Q: The target is a carrier domain-containing protein from Actinomycetes, and the binder is an 81-residue minibinder.

Target sequence: MSIEAKSADSDVRARVRSIILQVAPNPGGVQEGRTLLVEHLEYHSLALLELGFALEDEFDLPPLDQAQVQHITTVEEIEDLVLGLIEQNAAKDAAESRD

Starting binder sequence: NLFLEEEFEELEKELEELRKEYSSDELETFRRVLRRLEERMKEAEDLGGEEEEYYERLFQIFKRGFNEFIEEIAEALREAQ

How does the starting design sit?

A: It uses its second and third helices. From helix 2, T29, F30, V33 and L37 cover a hydrophobic patch formed by the target's L46, L49 and F53, while R32, R36 and R40 form salt bridges with the target's E50, D57 and E56, respectively. From helix 3, L58, I61 and F62 join that patch, and E51 and Y54 meet the target loop around P63.

Every structure and outcome here reflects a computed view of the interface rather than a laboratory measurement. Each mutant is compared with the template, meaning the best design so far.

Q: Is R36H worth making in the binder?

A: Probably not; binding is predicted to fall. Arginine here lies against the target's F53 and pairs with its D57. Histidine is shorter and mostly uncharged, so it may be unable to keep that salt bridge. The mutant has no reliable placement on the target, and R36 stays.

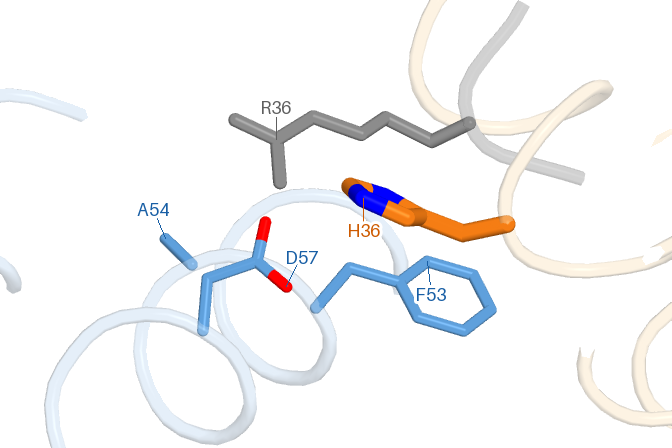
R36H beside the target's F53, A54 and D57, with the old side chain gray, the new one orange and target residues blue. Throughout, dashed lines are the polar contacts of just the one model drawn; the text follows the consensus of the predictions, so the two can differ.

Q: Does the R40K mutant hold onto the target as well as before?

A: Yes, just as well, in the prediction. Like arginine, lysine rests on the target's F53 and pairs with E56, and it also reaches D57. Both offer a long carbon stem with a positive tip, which may make them interchangeable here. The added salt bridge brings no clear gain, so the template keeps R40.

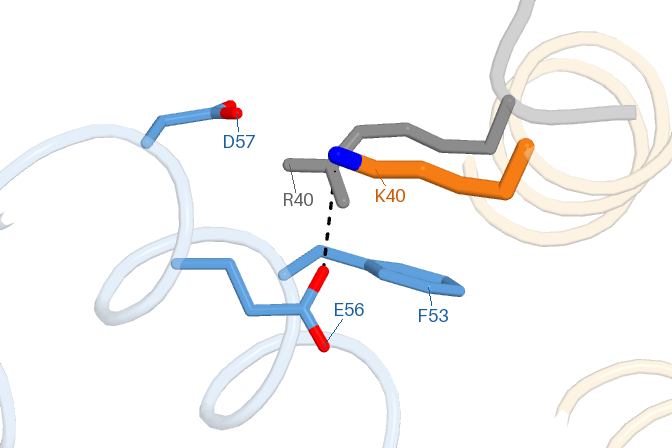
R40K with the target's F53, E56 and D57.

Q: What is your best estimate for E51Y: does it strengthen, weaken or preserve binding?

A: Preserves it, by this estimate. Glutamate and tyrosine both touch the target's P63 from helix 3. An aromatic ring can stack well on proline, but it finds no further partner here, and the substitution is not kept.

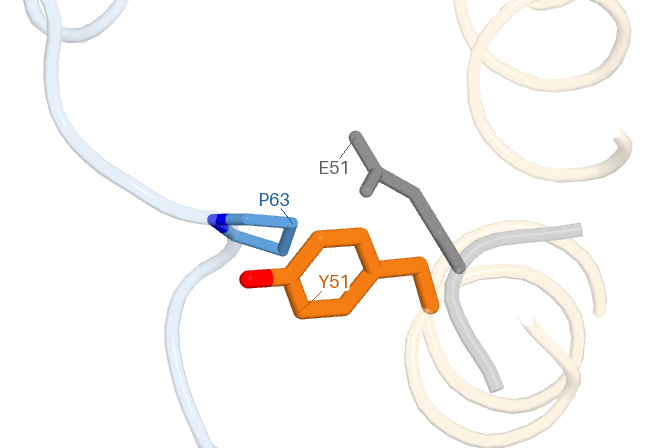
E51Y with the target's P63.

Q: Does L37F weaken or strengthen binding?

A: It is predicted to weaken it. The binder's leucine sits against the target's F53, and with phenylalanine the complex can no longer be modelled with confidence. Both are hydrophobic, so the larger, stiffer ring may simply not fit. L37 remains.

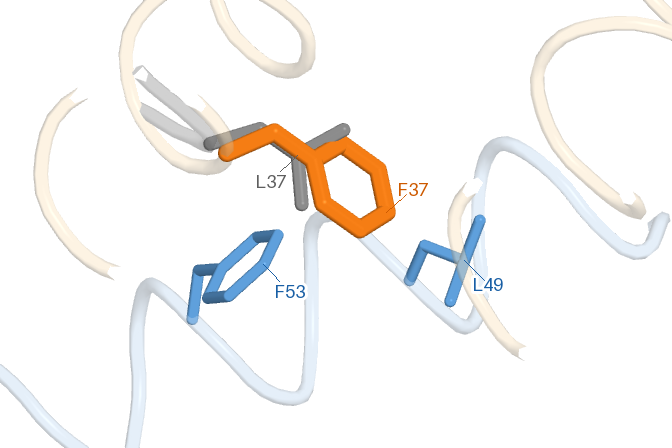
L37F with the target's L49 and F53.

Q: Would R36L be a step backward?

A: Yes, predicted binding worsens, and the binder's position becomes uncertain. Leucine could in principle cover the target's F53, but it cannot replace arginine's salt bridge to D57. Together with histidine, this suggests that position 36 needs reach and a positive charge. The template is unchanged.

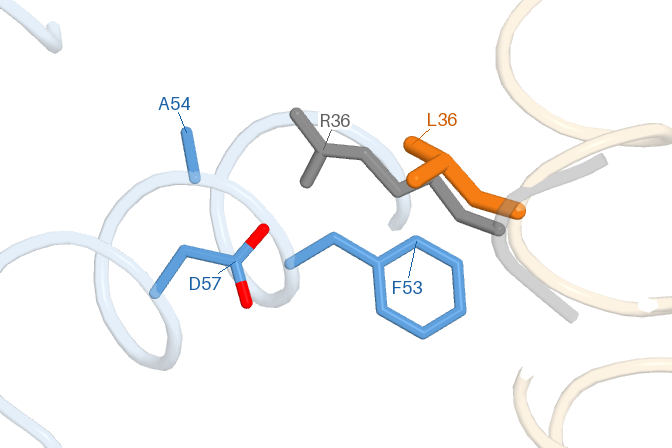
R36L with the target's F53, A54 and D57.

Q: Does L58R weaken the interaction?

A: No, the modelled interaction is essentially unaffected. Arginine keeps the contact that leucine makes from helix 3 to the target's L49, presumably through its carbon stem. The position seems to tolerate a polar tip, but nothing is gained and L58 stays.

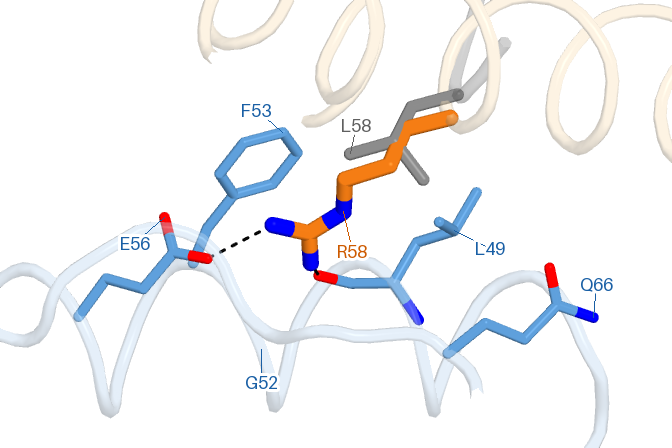
L58R with the target's L49, G52, F53, E56 and Q66.

Q: I'm thinking about R40I. Is it worth it?

A: Probably not; a loss of binding is expected. Arginine both covers the target's F53 and pairs with E56, whereas short, branched isoleucine has nothing to offer an acidic neighbor. No dependable binding arrangement emerges, and the substitution is dropped.

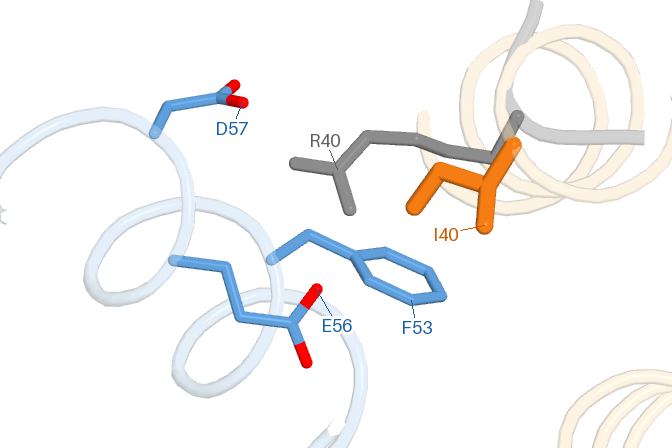
R40I with the target's F53, E56 and D57.

Q: Does R40W hold on as well as the template?

A: No, it is predicted to hold on less well, again without a trustworthy placement. Tryptophan has ample surface for the target's F53 but no charge for E56. Since lysine is tolerated while isoleucine and tryptophan are not, positive charge looks like the important feature. R40 stays.

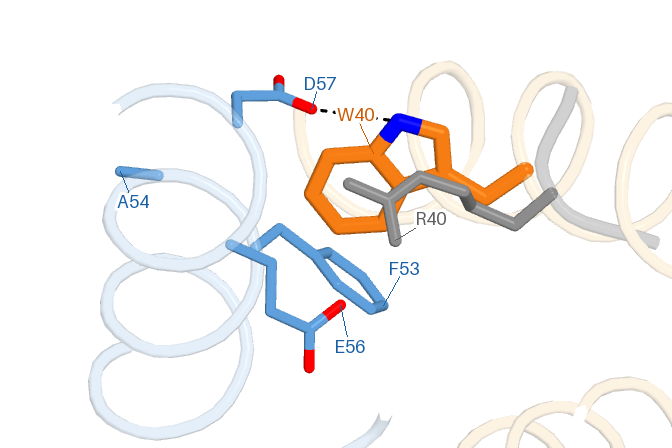
R40W with the target's F53, A54, E56 and D57.

Q: Would you estimate that Y54I strengthens, weakens or preserves binding?

A: Strengthens, by this estimate. The binder's tyrosine contacts the target's P63 and L64 and hydrogen-bonds to the L64 backbone. Isoleucine gives up L64 and lies against P63 and D65. Elsewhere, the binder's R57 gains a salt bridge to the target's D65, and its I61 reaches the target's Q66. The smaller side chain may let helix 3 settle better along the loop, outweighing the lost hydrogen bond. This mutant becomes the template.

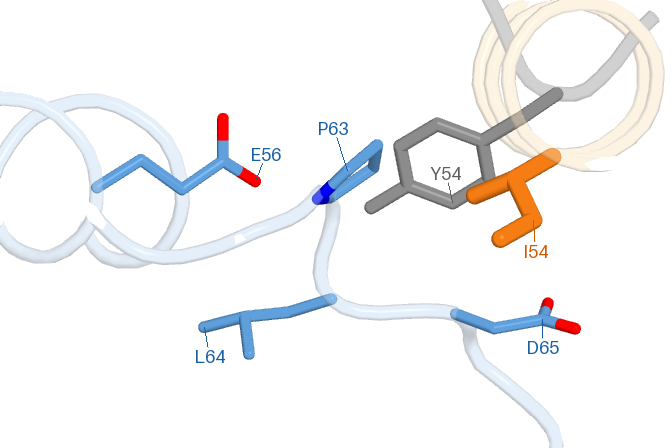
Y54I with the target's E56, P63, L64 and D65.

Q: Do R32K and I61Y together weaken or strengthen binding?

A: They weaken it, according to the prediction. Lysine preserves the salt bridge to the target's E50. Tyrosine keeps isoleucine's contacts with the target's L49 and Q66 and adds S45, while the binder's R40 packs more against the target's E56. These contacts do not explain the decline, and neither substitution can be singled out. Both are discarded.

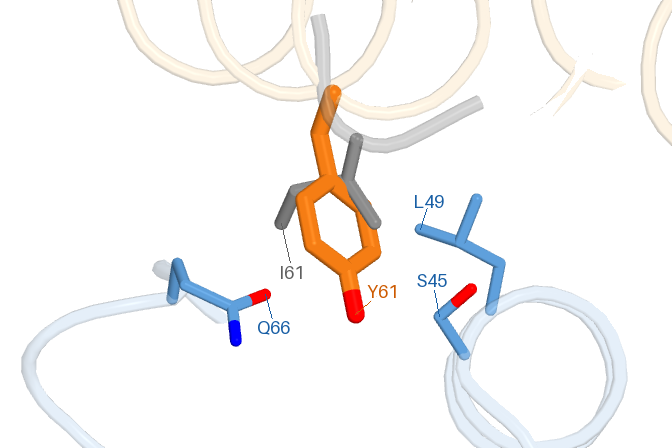
I61Y with the target's S45, L49 and Q66.

Q: Would combining R32V and R57E be a step backward?

A: Yes, computed binding worsens. Valine loses the salt bridge to the target's E50 and makes no lasting contact. Glutamate loses the one to the target's D65 and only grazes Q66. Removing positive charge opposite an acidic surface is a plausible cause, though each substitution's share is unknown. The template keeps both arginines.

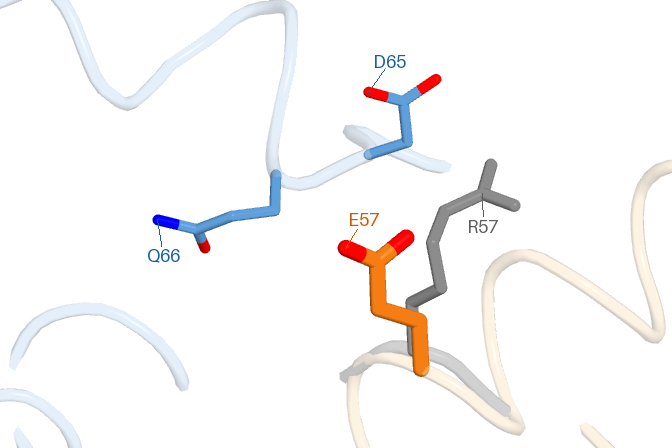
R57E with the target's D65 and Q66.

Q: Does L58N weaken the interaction?

A: No, the interaction is predicted to tighten. Leucine touches the target's L49, whereas asparagine hydrogen-bonds to the backbone of the target's L64 and Q66 and nestles against Q66. The binder's I61 also gains the target's Q70, although its F62 loses L46. A short amide can both donate and accept hydrogen bonds, which probably suits this exposed backbone better than leucine or the long arginine does. L58N joins Y54I in the template.

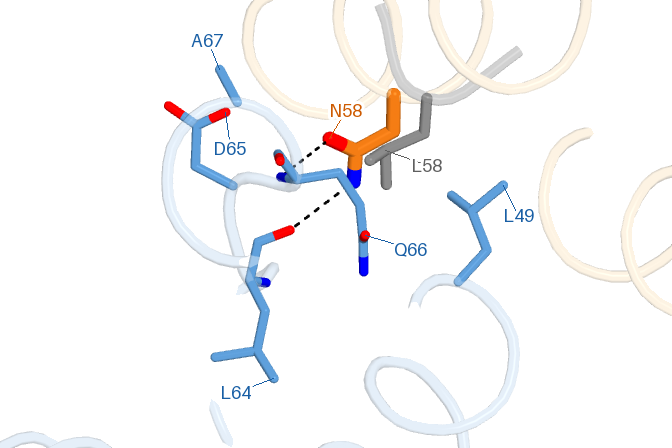
L58N with the target's L49, L64, D65, Q66 and A67.

Q: Is the pair L37V and Y55R worth trying?

A: Probably not; binding is predicted to fall sharply. Valine still touches the target's F53, as leucine does. On helix 3, the binder's Y55 spans the target's F53 and P63 and hydrogen-bonds to E56, but arginine retains only P63. The binder's F62 regains the target's L46, evidently without compensating. Losing the tyrosine's ring and hydroxyl may be costly, although the smaller valine could also contribute. Neither is kept.

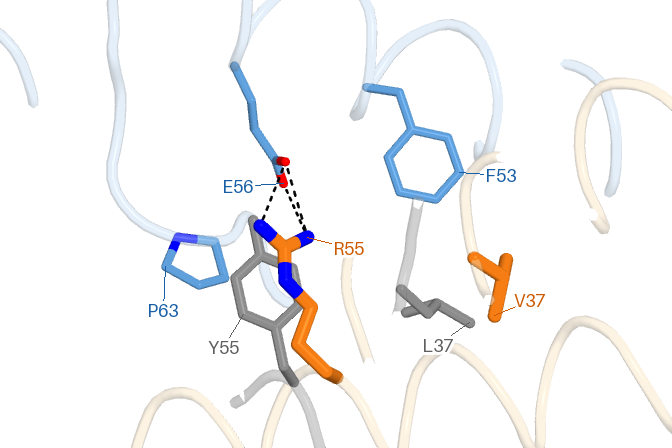
Y55R and L37V with the target's F53, E56 and P63.

Q: With I61V and F62Y, does the binder hold on as well as before?

A: Yes, just as well, as modelled. Valine keeps isoleucine's contacts with the target's Q66 and Q70 and also touches L49. Tyrosine meets the target's L49 just as phenylalanine does. Both are conservative changes to helix 3, and with no net gain the template stays as it is.

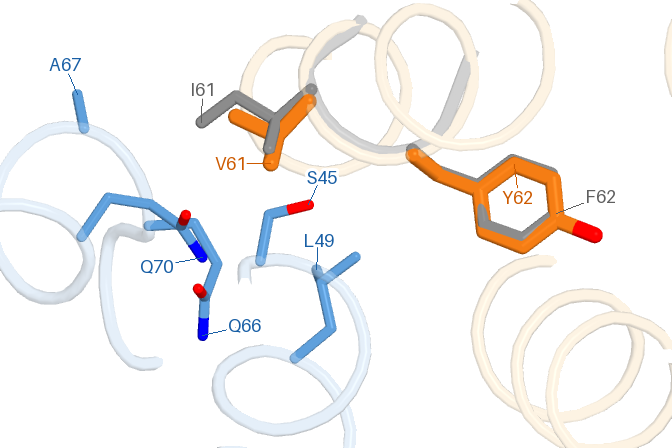
I61V and F62Y with the target's S45, L49, Q66, A67 and Q70.

Q: What is your estimate for F62H: stronger, weaker or preserved binding?

A: Much weaker, by this estimate. Histidine keeps the contact with the target's L49 and adds Q66, and the binder's I61 gains the target's A67. Over on helix 2, however, T29 and V33 both lose the target's L46. A smaller, more polar ring may support the hydrophobic patch less well than phenylalanine or tyrosine, letting the binder shift. F62 is retained.

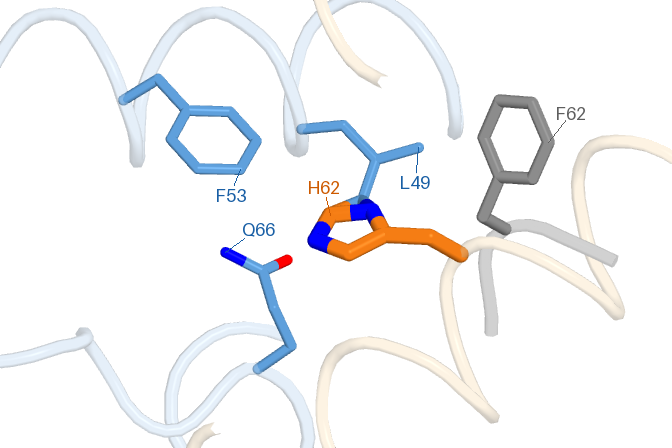
F62H with the target's L49, F53 and Q66.

Q: Do R36K and G65S together weaken or strengthen binding?

A: They are predicted to strengthen it. Lysine keeps arginine's contact with the target's F53 and its salt bridge to D57, consistent with a need for a long, positive side chain. On helix 3, glycine has no consistent target contact, while serine lightly brushes the target's S45 and L46. Serine might also steady the helix, but the contacts change too little to explain the gain or credit either substitution. Both enter the template.

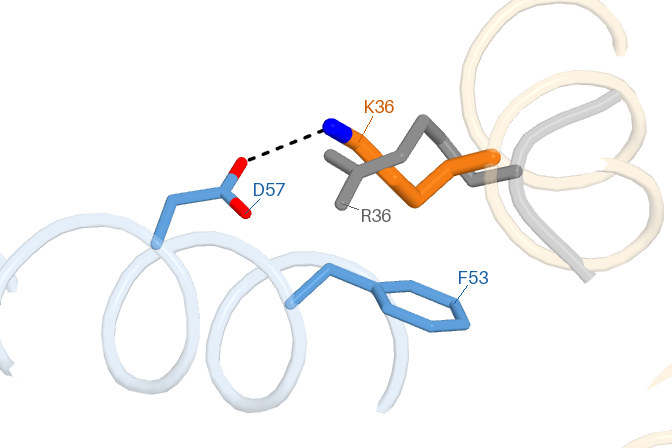
R36K with the target's F53 and D57.

Q: Would E9R with E28R be a step backward?

A: No, the prediction is more like standing still. These binder positions, on helices 1 and 2, make no sustained contact with the target as either glutamate or arginine. Positive charge added away from the interface seems to offer little, and the pair is left out.

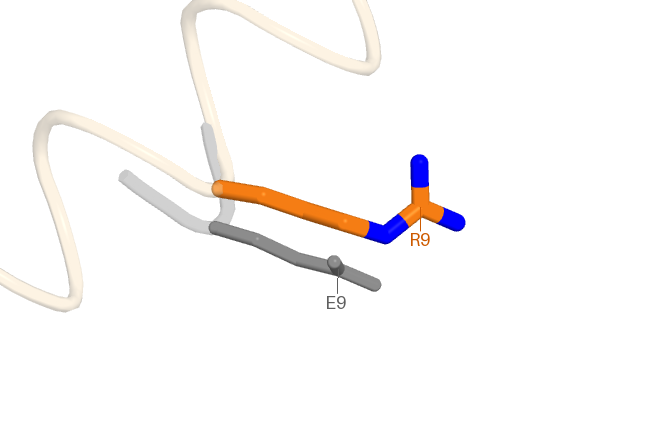
E9R, with no target residue close enough to be drawn.

Q: Does E26M weaken the interaction?

A: No, the computed interaction is essentially unaffected. Glutamate on helix 2 only skims the target's L46, while methionine lies against both L46 and H44. A flexible hydrophobic side chain suits that neighborhood, yet the added contact brings no clear benefit, perhaps because it is peripheral. E26 stays.

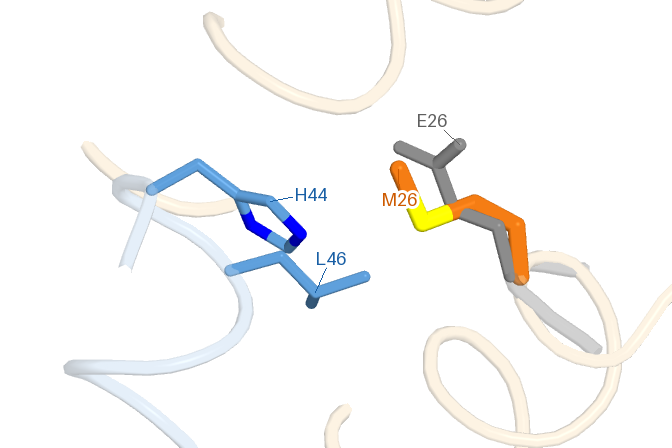
E26M with the target's H44 and L46.

Q: Which design is best overall?

A: The template carrying R36K, Y54I, L58N and G65S. It is predicted to bind far better than the starting design, and its interface is modelled with confidence.

Final binder sequence: NLFLEEEFEELEKELEELRKEYSSDELETFRRVLRKLEERMKEAEDLGGEEEEIYERNFQIFKRSFNEFIEEIAEALREAQ

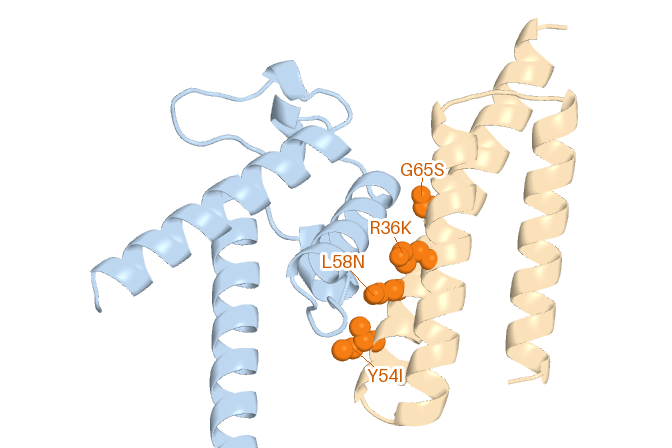
The whole final complex, with the target pale blue, the binder pale orange and side chains that differ from the start as orange spheres.

Q: So what does this target want from a binder?

A: The predictions favor a hydrophobic center bordered by positive charge. The binder's T29, F30, V33, L37, I61 and F62 cover the target's L46, L49 and F53, with leucine preferred to phenylalanine at 37 and a large aromatic ring at 62. Binder positions 36 and 40 favor arginine or lysine, which can lie across the target's F53 and reach its E56 or D57. The binder's R32 and R57 add salt bridges to the target's E50 and D65.

Along the target's P63 to Q66 stretch, the predictions favor compact side chains, with isoleucine at binder position 54 and asparagine at 58 to hydrogen-bond with the backbone. The binder's Y55, linking the target's F53, E56 and P63, also looks worth keeping, though it is never changed alone.

They disfavor uncharged residues at 36 or 40, histidine at 62, and the paired changes R32K with I61Y, R32V with R57E, and L37V with Y55R. Extra peripheral contact or distant positive charge is expected to add little.